Variants of an antibody Fv against an Aneurinibacillus YorD domain protein

The starting design was an antibody Fv for which no reliable binding position was predicted on its target, a bacteriophage SP-beta YorD domain-containing protein from Aneurinibacillus. Nothing was measured in the laboratory: all structures were computed, and each effect was judged from the predicted interface.

Target: MVIQVHRVDKDGFYMEPVLIEQNDVIEDENIVTIDPPEGLYKPRWLDGEWLEGLTSEEIEEIKKTVPQEPDPIEQLQAENAALMMQVAQLEAKNEQQAGDTAFLILKNVELEAQATQTAQEQASLLMELTMKGVL

Starting design: VH: QVQLVQSGAEVKKPGSSVKVSCKASGGIYSFYSISWVRQAPGQGLEYLGWIILEYGTFKYNEKFKGRVTITADKSTSTAYMELSSLRSEDTAVYYCARPLYGPGPGGGLYYWGQGTMVTVSS VL: DVVMTQSPLSLPVTLGQPASISCRSSQSLVDTNGNNLLYWFQQRPGQSPRRLIYKASNRDSGVPDRFSGSGSGTDFTLKISRVEAEDVGVYYCMQARLPLETFGQGTKLEIK

Folding the sequences together gives this model.
């Protein structure tokens, strides 16, 4: 079974996911099997635990750059884009349904033709058997 | 709170390329991932790939290997996804997404852009 | 690749009644620390996806408590205790056990 573990750099900061077999022996001291908890901006593995690698000042700086609300014009543009995408999705579904309907119609015509031929073949066989005195 | 604002809809010819932008309010930070996911009309979600900018580690969907490139420009707080050699089946809405926090467990699709419709038709 | 299979694919529900969506993975999503790397998303009509549940059972901030996630290993469930009109949309599970992450096919929830 392949599992995901975590590589850290020499200072303990999260670098990348690593795939290993569950039974592999982990000899690399920069491989951490414990997942970082949610809520870390820059996960750092130190002394057997995941810690926050940013200072309180750095986190406050990041939080200050988060916008309050989008500009009303941008919000309307986003809503219009979402509506355009919804229309496109509905148009694609309608086209697929029309194609499915056309295919089923053609299949019904084929099946009706097959049923007619089968009925004709049965009638011909009955006639032949009757003419030969079997029936 | 965080807004990912994507570039507008595109109509492209088969064989051309498209480059979709994703501007992050509050900046692009190198210590988290930037992901791209697409959705063909009436279909489900399909992951294209991600990159962790701090270390340049990345993973692309093998289905798109050689055609997809994911980049970012920190000076403009903008991430990019470029898809080349476009085909009609590439018609889809393309989303960017990022984690709530830094790298770690792979559920880094907390913030989503509004989506960019890319239509490939002759 | 880890294959994610959702059922049902279409889920009509009477307003105010419970709904349950199943998600099954082709291999265990349990990591070496016992966490289930399974995530649930909601996509309302015409909107971007919204994450509801992380690590199988944890609600994201602002997600109503009528949503709950459960399960472990390969079998996971999203439950809505009382479906409201605003819950209409498509629900996706996603695994993050192995890169690249993969989604289920989606479950379309509709009001009867």
């Amino acid at each position: 079974m392949v599992i995901q573990v975590h590589r850290v750099d020499k200072d303990g900061f999260y670098m990348e996911p690593v795939l290993i077999e569950q039974n592999d022996v982990i000899e690399d001291e920069n491989i951490v099997t414990i997942d970082p908890p949610e809520g870390l901006y820059k996960p750092r593995w130190l002394d057997g635990e995941w810690l926050e690698g940013l200072t309180s000042e750095e986190i406050e700086e990041i939080k200050k750059t988060v916008p309050q609300e989008p500009d009303p014009i941008e919000q309307l543009q986003a809503e219009n884009a979402a509506l355009m995408m919804q229309v496109a999705q509905l148009e694609a579904k309608n086209e697929q349904q029309a194609g499915d309907t056309a295919f089923l119609i053609l299949k019904n015509v084929e099946l009706e033709a097959q049923a007619t031929q089968t009925a004709q073949e049965q009638a011909s066989l009955l006639m032949e058997l009757t003419m030969k005195g079997v029936l | 709170q965080v807004q990912l604002v994507q570039s507008g809809a595109e109509v492209k010819k088969p064989g051309s390329s498209v480059k979709v932008s994703c501007k992050a309010s509050g900046g692009i930070y190198s210590f988290y991932s930037i992901s791209w996911v697409r959705q063909a009309p009436g279909q489900g979600l399909e992951y294209l790939g991600w990159i962790i900018l701090e270390y340049g580690t990345f993973k692309y969907n093998e289905k798109f290997k050689g055609r997809v490139t994911i980049t970012a420009d920190k000076s403009t707080s903008t991430a990019y996804m470029e898809l080349s050699s476009l085909r009609s089946e590439d018609t889809a809405v393309y989303y960017c997404a990022r984690p709530l926090y830094g790298p770690g467990p792979g559920g880094g699709l907390y913030y989503w852009g509004q989506g960019t419709m890319v239509t490939v038709s002759s | 690749d880890v294959v994610m299979t959702q059922s049902p694919l279409s889920l009509p529900v009477t307003l105010g009644q419970p709904a349950s969506i199943s998600c099954r993975s082709s291999q265990s999503l349990v990591d070496t620390n016992g966490n289930n790397l399974l995530y649930w998303f909601q996509q309302r009509p015409g909107q971007s996806p919204r994450r509801l549940i992380y690590k199988a059972s944890n609600r994201d901030s602002g997600v109503p408590d009528r949503f709950s996630g459960s399960g472990s290993g390969t079998d996971f469930t999203l439950k809505i205790s009382r479906v409201e009109a605003e819950d209409v949309g498509v629900y996706y599970c996603m695994q993050a056990r192995l890169p690249l992450e993969t989604f289920g096919q989606g479950t379309k929830l509709e009001i009867k």

Numbering is sequential along each chain. Antibody residues are marked heavy or light; all others are the target's.

Trial 1. Replacement of heavy tyrosine 55 with tryptophan was expected to enhance affinity. The Fv now had a defined position, with the tryptophan lying against target Asp9 and Met15 and hydrogen bonding to the Tyr14 backbone. The larger ring may have helped anchor the loop. This variant became the current lead.

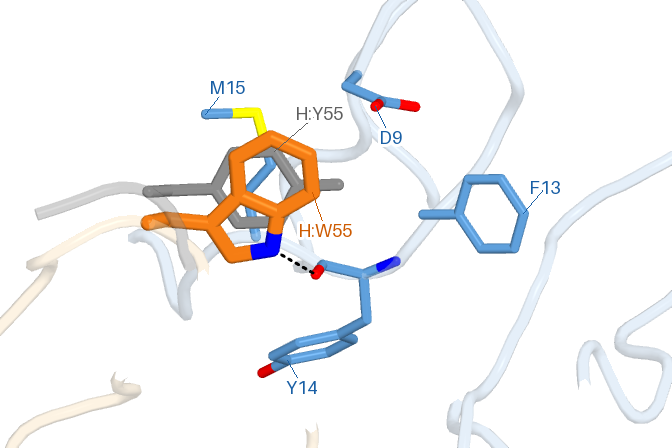
Heavy tyrosine 55 to tryptophan near target Asp9, Tyr14 and Met15, with the old side chain gray, the new one orange and target residues blue. These views use one predicted model apiece and draw its polar contacts as dashes; the text counts only contacts that most of the models share.

Trial 2. With heavy tyrosine 101 to arginine and light leucine 98 to valine, computed binding fell sharply. The tyrosine had rested on target Glu38, Gly39 and Tyr41, and the leucine on Val2, Ile3 and Gln4. The variant could not be reliably placed; lost packing at either site could have been responsible.

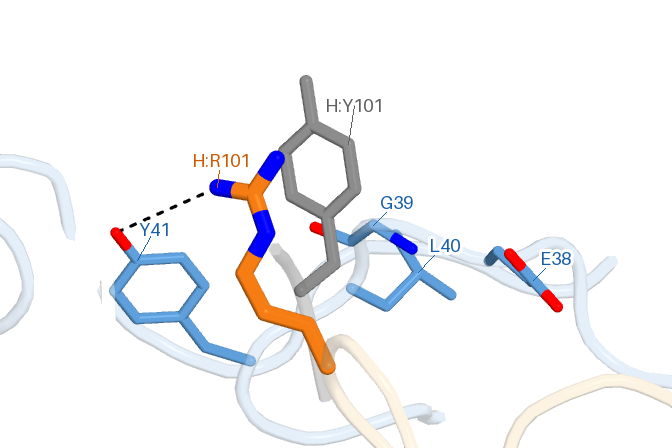
Heavy tyrosine 101 to arginine beside target Glu38, Gly39 and Tyr41.

Trial 3. Heavy tyrosine 32 to phenylalanine and heavy threonine 57 to asparagine were together expected to reduce affinity. The tyrosine had only grazed target Tyr41 and Ile62, while the threonine had touched Glu16 and hydrogen bonded to the Met15 backbone. No dependable complex emerged to show which replacement mattered.

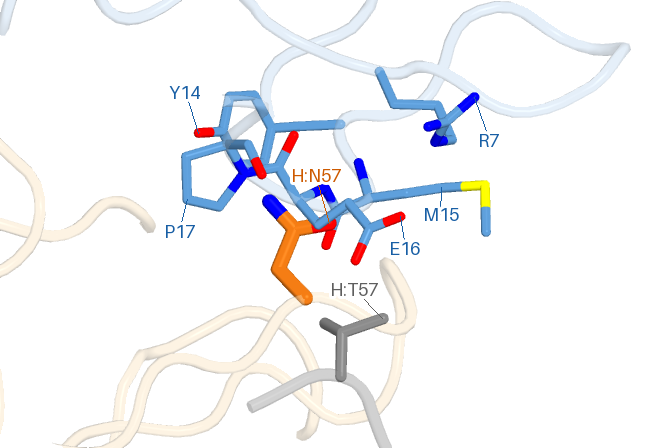
Heavy threonine 57 to asparagine, overlaid on the earlier pose near target Met15 and Glu16.

Trial 4. Heavy phenylalanine 31 to tyrosine and heavy glycine 104 to tyrosine raised computed binding, and both entered the current lead. Heavy Tyr31 added a hydrogen bond to target Lys42, and heavy Tyr104 covered Tyr14 and Pro36, which glycine had scarcely reached. Heavy Tyr29 also engaged target Tyr41 and Leu54, although heavy Thr57 lost its hydrogen bond. Either new tyrosine could have driven the gain.

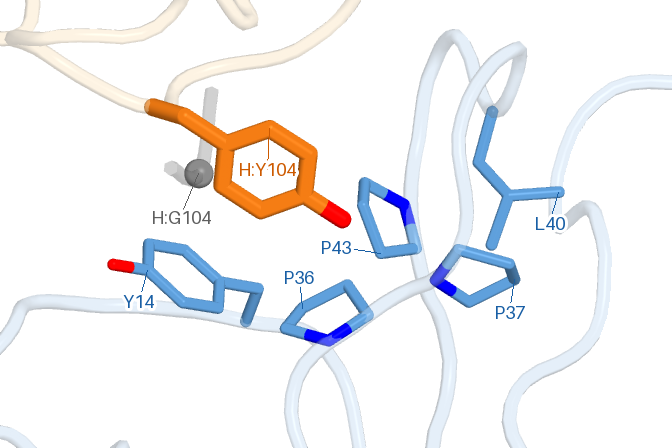
Heavy glycine 104 to tyrosine beside target Tyr14 and Pro36.

Trial 5. Three heavy replacements, glycine 26 to alanine, isoleucine 28 to valine and glycine 102 to glutamine, were expected to reduce affinity greatly. The first two positions had made only marginal contact, but heavy Gly102 had shared a backbone hydrogen bond with target Leu40. That bond disappeared, the Fv shifted, and heavy Tyr29 left target Tyr41 and Leu54. The close backbone approach may have left no room for a side chain.

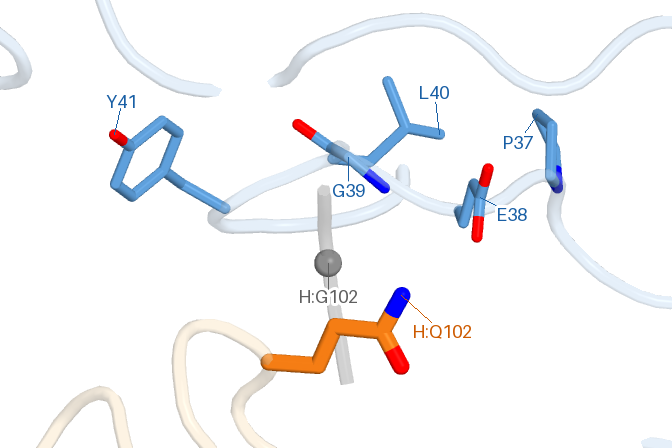
Heavy glycine 102 to glutamine near target Glu38 and Leu40.

Trial 6. After heavy glycine 102 to lysine, light glutamine 27 to isoleucine and light arginine 97 to asparagine, computed binding went far down. The Fv's position became uncertain. Light Gln27 had been peripheral, so disturbed backbone hydrogen bonds, from heavy Gly102 to target Leu40 or from light Arg97 to target Gln4, seemed likelier causes.

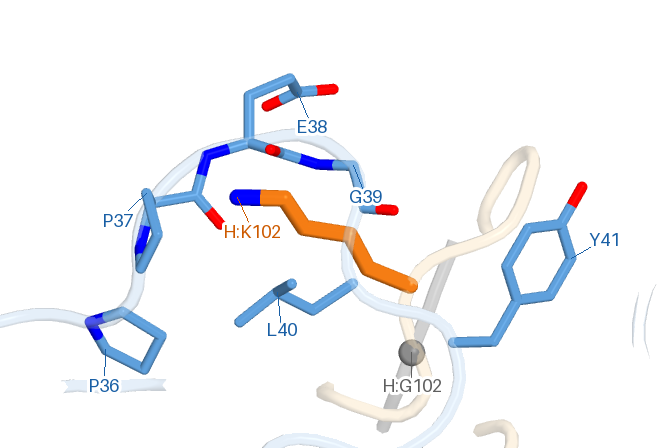
Heavy glycine 102 to lysine, overlaid on the earlier pose near target Glu38 and Leu40.

Trial 7. Heavy tyrosine 104 to leucine, paired with light asparagine 33 to glycine, lowered computed binding. Leucine still lay against target Tyr14 and Pro36, but glycine gave up the asparagine's hydrogen bond to the Asp35 backbone, and light Arg97 lost its bond to target Gln4. These polar losses or leucine's smaller surface could explain the decline.

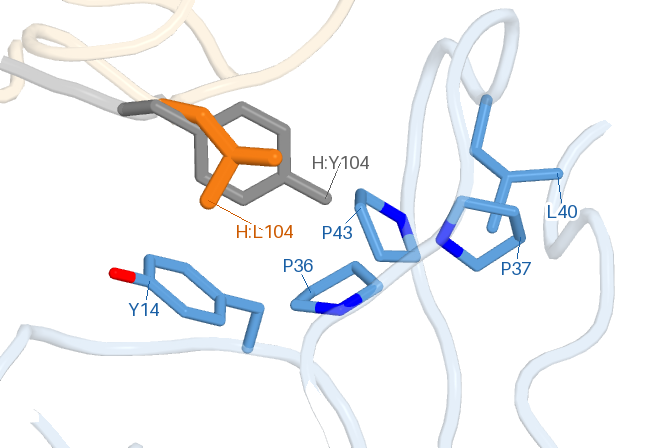
Heavy tyrosine 104 to leucine beside target Tyr14 and Pro36.

Trial 8. Heavy proline 103 to valine, light glutamine 27 to serine and light arginine 97 to asparagine brought a large drop in predicted affinity. No reliable arrangement was found. The proline had nestled against target Tyr14 and Pro43 and may have stiffened its loop, though the light Arg97 replacement, shared with trial 6, was also suspect.

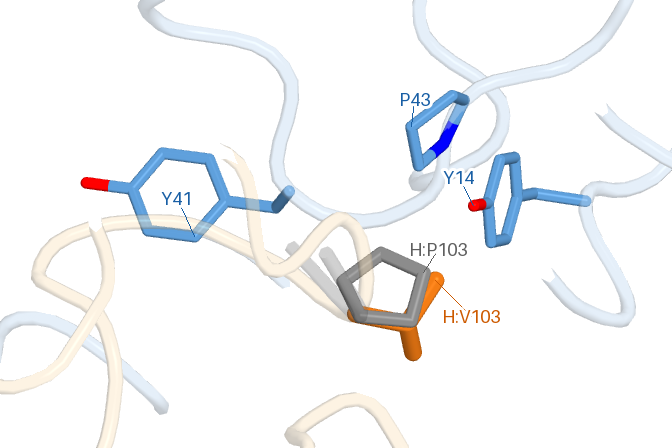
Heavy proline 103 to valine near target Tyr14, Tyr41 and Pro43.

Trial 9. On the heavy chain, glycine 26 to leucine, tyrosine 29 to arginine and glycine 102 to alanine sent computed binding steeply down. Heavy Tyr29 had contacted target Tyr41, Leu54 and Ile62, a hydrophobic patch probably ill suited to arginine's charge. With heavy Gly102 also gone and the complex uncertain, the causes could not be separated.

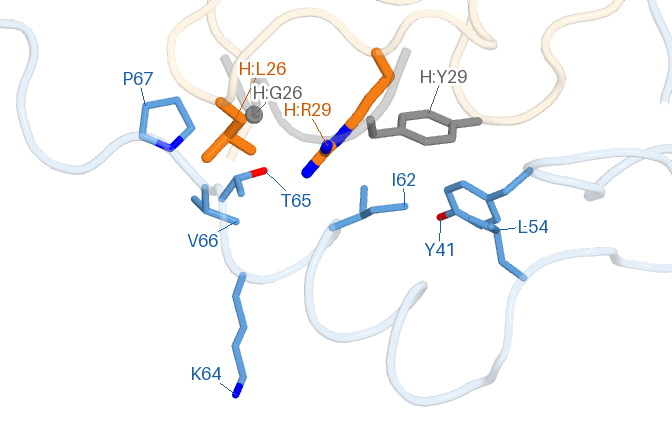
Heavy tyrosine 29 to arginine and glycine 26 to leucine, overlaid on the earlier pose near target Tyr41, Leu54, Ile62 and Thr65.

Trial 10. The heavy replacements threonine 57 to alanine, glycine 102 to serine and tyrosine 104 to phenylalanine were expected to reduce affinity severely. Phenylalanine preserved the packing against target Tyr14 and Pro36, but alanine lost contact with Glu16, and serine met Glu38 without bonding to Leu40. The Fv shifted, again suggesting a need for glycine at heavy position 102.

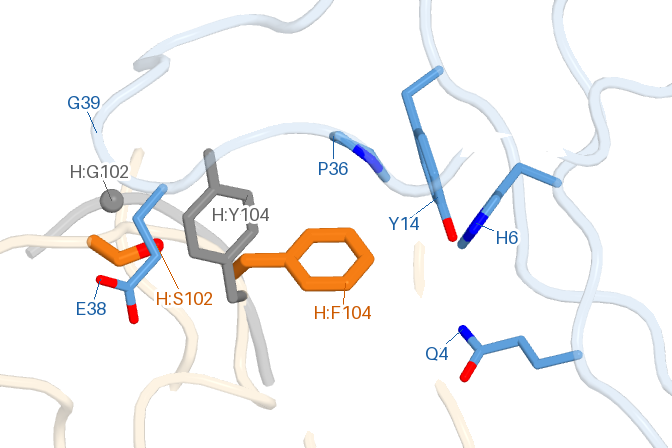
Heavy tyrosine 104 to phenylalanine and glycine 102 to serine near target Tyr14, Pro36 and Glu38, with the old binder overlaid on the new pose.

Trial 11. With light lysine 55 to arginine alone, computed binding went up, and the current lead, unchanged since trial 4, took the replacement. Both residues touched target Glu38 and formed a salt bridge with it, so the contacts did not explain the gain. Arginine's flat guanidinium group may have paired better with the carboxylate.

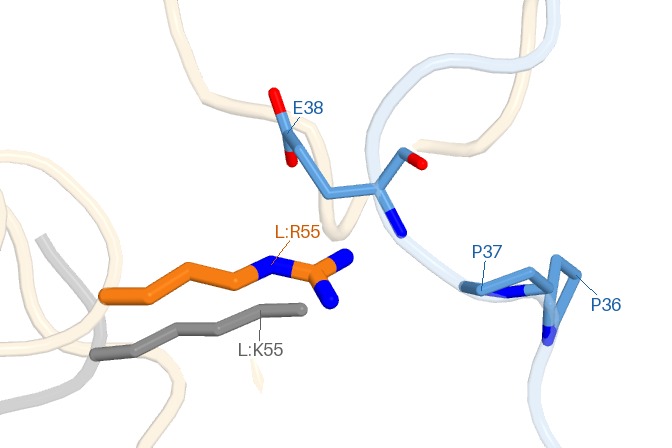
Light lysine 55 to arginine beside target Glu38.

Trial 12. Heavy proline 105 to valine, light asparagine 33 to valine and light alanine 96 to threonine lowered computed binding substantially. The proline's contact with target Pro17 vanished, as did the asparagine's hydrogen bond to the Asp35 backbone, which a valine side chain cannot make. Either loss may have mattered; light position 96 merely brushed target Gln4 throughout.

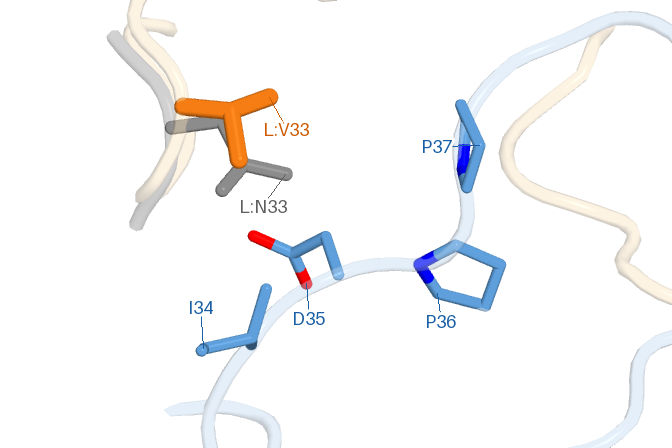
Light asparagine 33 to valine near target Ile34 and Asp35.

Trial 13. Returning heavy tryptophan 55 to tyrosine was expected to reduce affinity. Tyrosine stayed against target Met15 but hydrogen bonded to Asp9 instead of the Tyr14 backbone, and light Leu98 slipped off target Val2. As in trial 1, the larger ring appeared to suit these surroundings better.

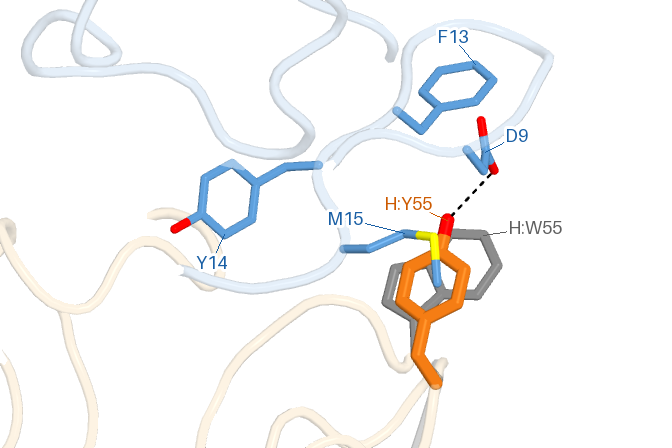
Heavy tryptophan 55 to tyrosine near target Asp9, Tyr14 and Met15.

Trial 14. Heavy isoleucine 52 to asparagine made computed binding fall far below that of the current lead. Isoleucine had lightly touched target Tyr14, Met15 and Glu16, whereas asparagine only skimmed Met15. So small a change in contacts hardly explained the loss, though an amide without hydrogen-bond partners may have been costly.

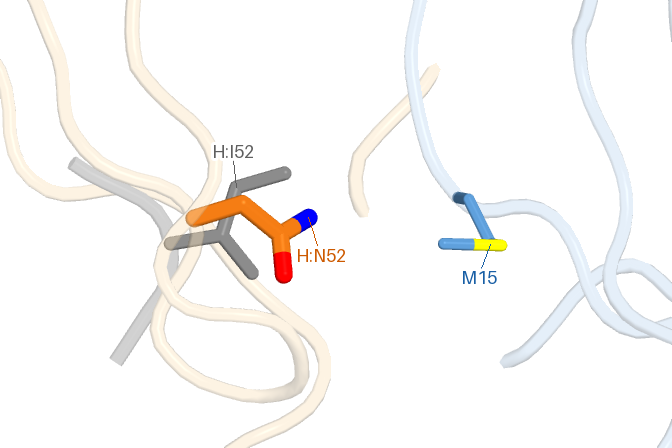
Heavy isoleucine 52 to asparagine near target Met15, with the old binder overlaid on the new pose.

Trial 15. Heavy isoleucine 52 to asparagine, heavy tryptophan 55 to tyrosine and light proline 99 to isoleucine were together expected to enhance affinity, and all were kept. Heavy Asn52 now hydrogen bonded to the backbone of target Tyr14 and Met15, and heavy Tyr55 to target Asp9. Light Ile99 retained contact with target Pro17, reached Leu19 and made a backbone hydrogen bond to Gln4, perhaps through the NH that proline lacks. Each heavy replacement had been unfavorable alone, so the smaller ring may have let asparagine reach its partners, or the light replacement may have compensated.

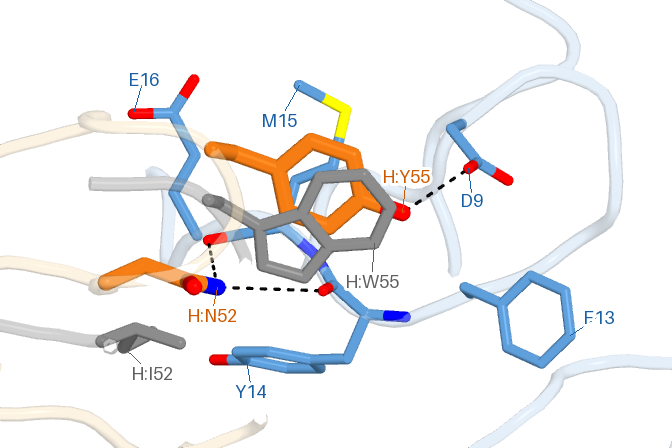
Heavy tryptophan 55 to tyrosine and isoleucine 52 to asparagine near target Asp9, Tyr14 and Met15.

The trial 15 variant was the best overall, with a confidently modelled interface and far stronger predicted binding than the start. It differed from the start at heavy Tyr31, heavy Asn52, heavy Tyr104, light Arg55 and light Ile99.

Final design: VH: QVQLVQSGAEVKKPGSSVKVSCKASGGIYSYYSISWVRQAPGQGLEYLGWINLEYGTFKYNEKFKGRVTITADKSTSTAYMELSSLRSEDTAVYYCARPLYGPYPGGGLYYWGQGTMVTVSS VL: DVVMTQSPLSLPVTLGQPASISCRSSQSLVDTNGNNLLYWFQQRPGQSPRRLIYRASNRDSGVPDRFSGSGSGTDFTLKISRVEAEDVGVYYCMQARLILETFGQGTKLEIK

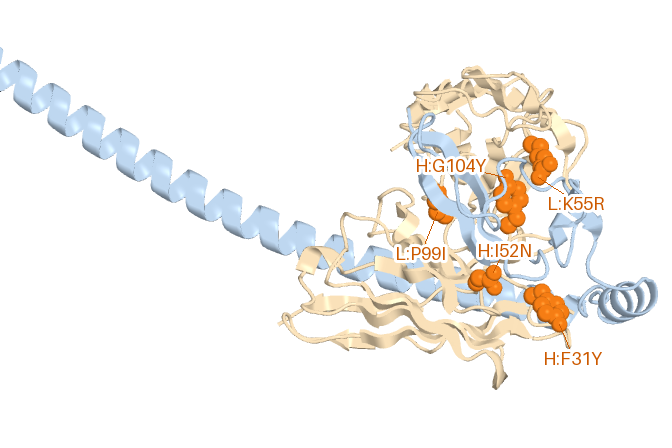
The final complex, with the target pale blue, the binder pale orange and side chains that differ from the start as orange spheres.

The predictions favored a central heavy loop with rings at positions 101, 103, 104 and 105, covering target Tyr41, Pro43, Tyr14, Pro36 and Pro17, and with glycine at heavy 102 meeting the target Leu40 backbone. Tyrosines at heavy 29 and 31 extended the interface to target Ile62 and Lys42. Acidic target residues were matched by basic partners: Glu38 by light Arg55, which outperformed lysine, Asp35 by light Arg97, and Glu16 by heavy Lys59. Aliphatic side chains at light 98 and 99 suited the target's strands, and asparagine at light 33 suited its exposed backbone.

The predictions disfavored variants that added a side chain at heavy 102, put arginine at heavy 29 or 101, removed the central loop's prolines, or replaced light Asn33 or light Arg97, although none of these changes was tested alone. Heavy 52 and 55 depended on context: isoleucine with tryptophan was favored over changing either singly, while asparagine with tyrosine was favored when introduced together with light Ile99.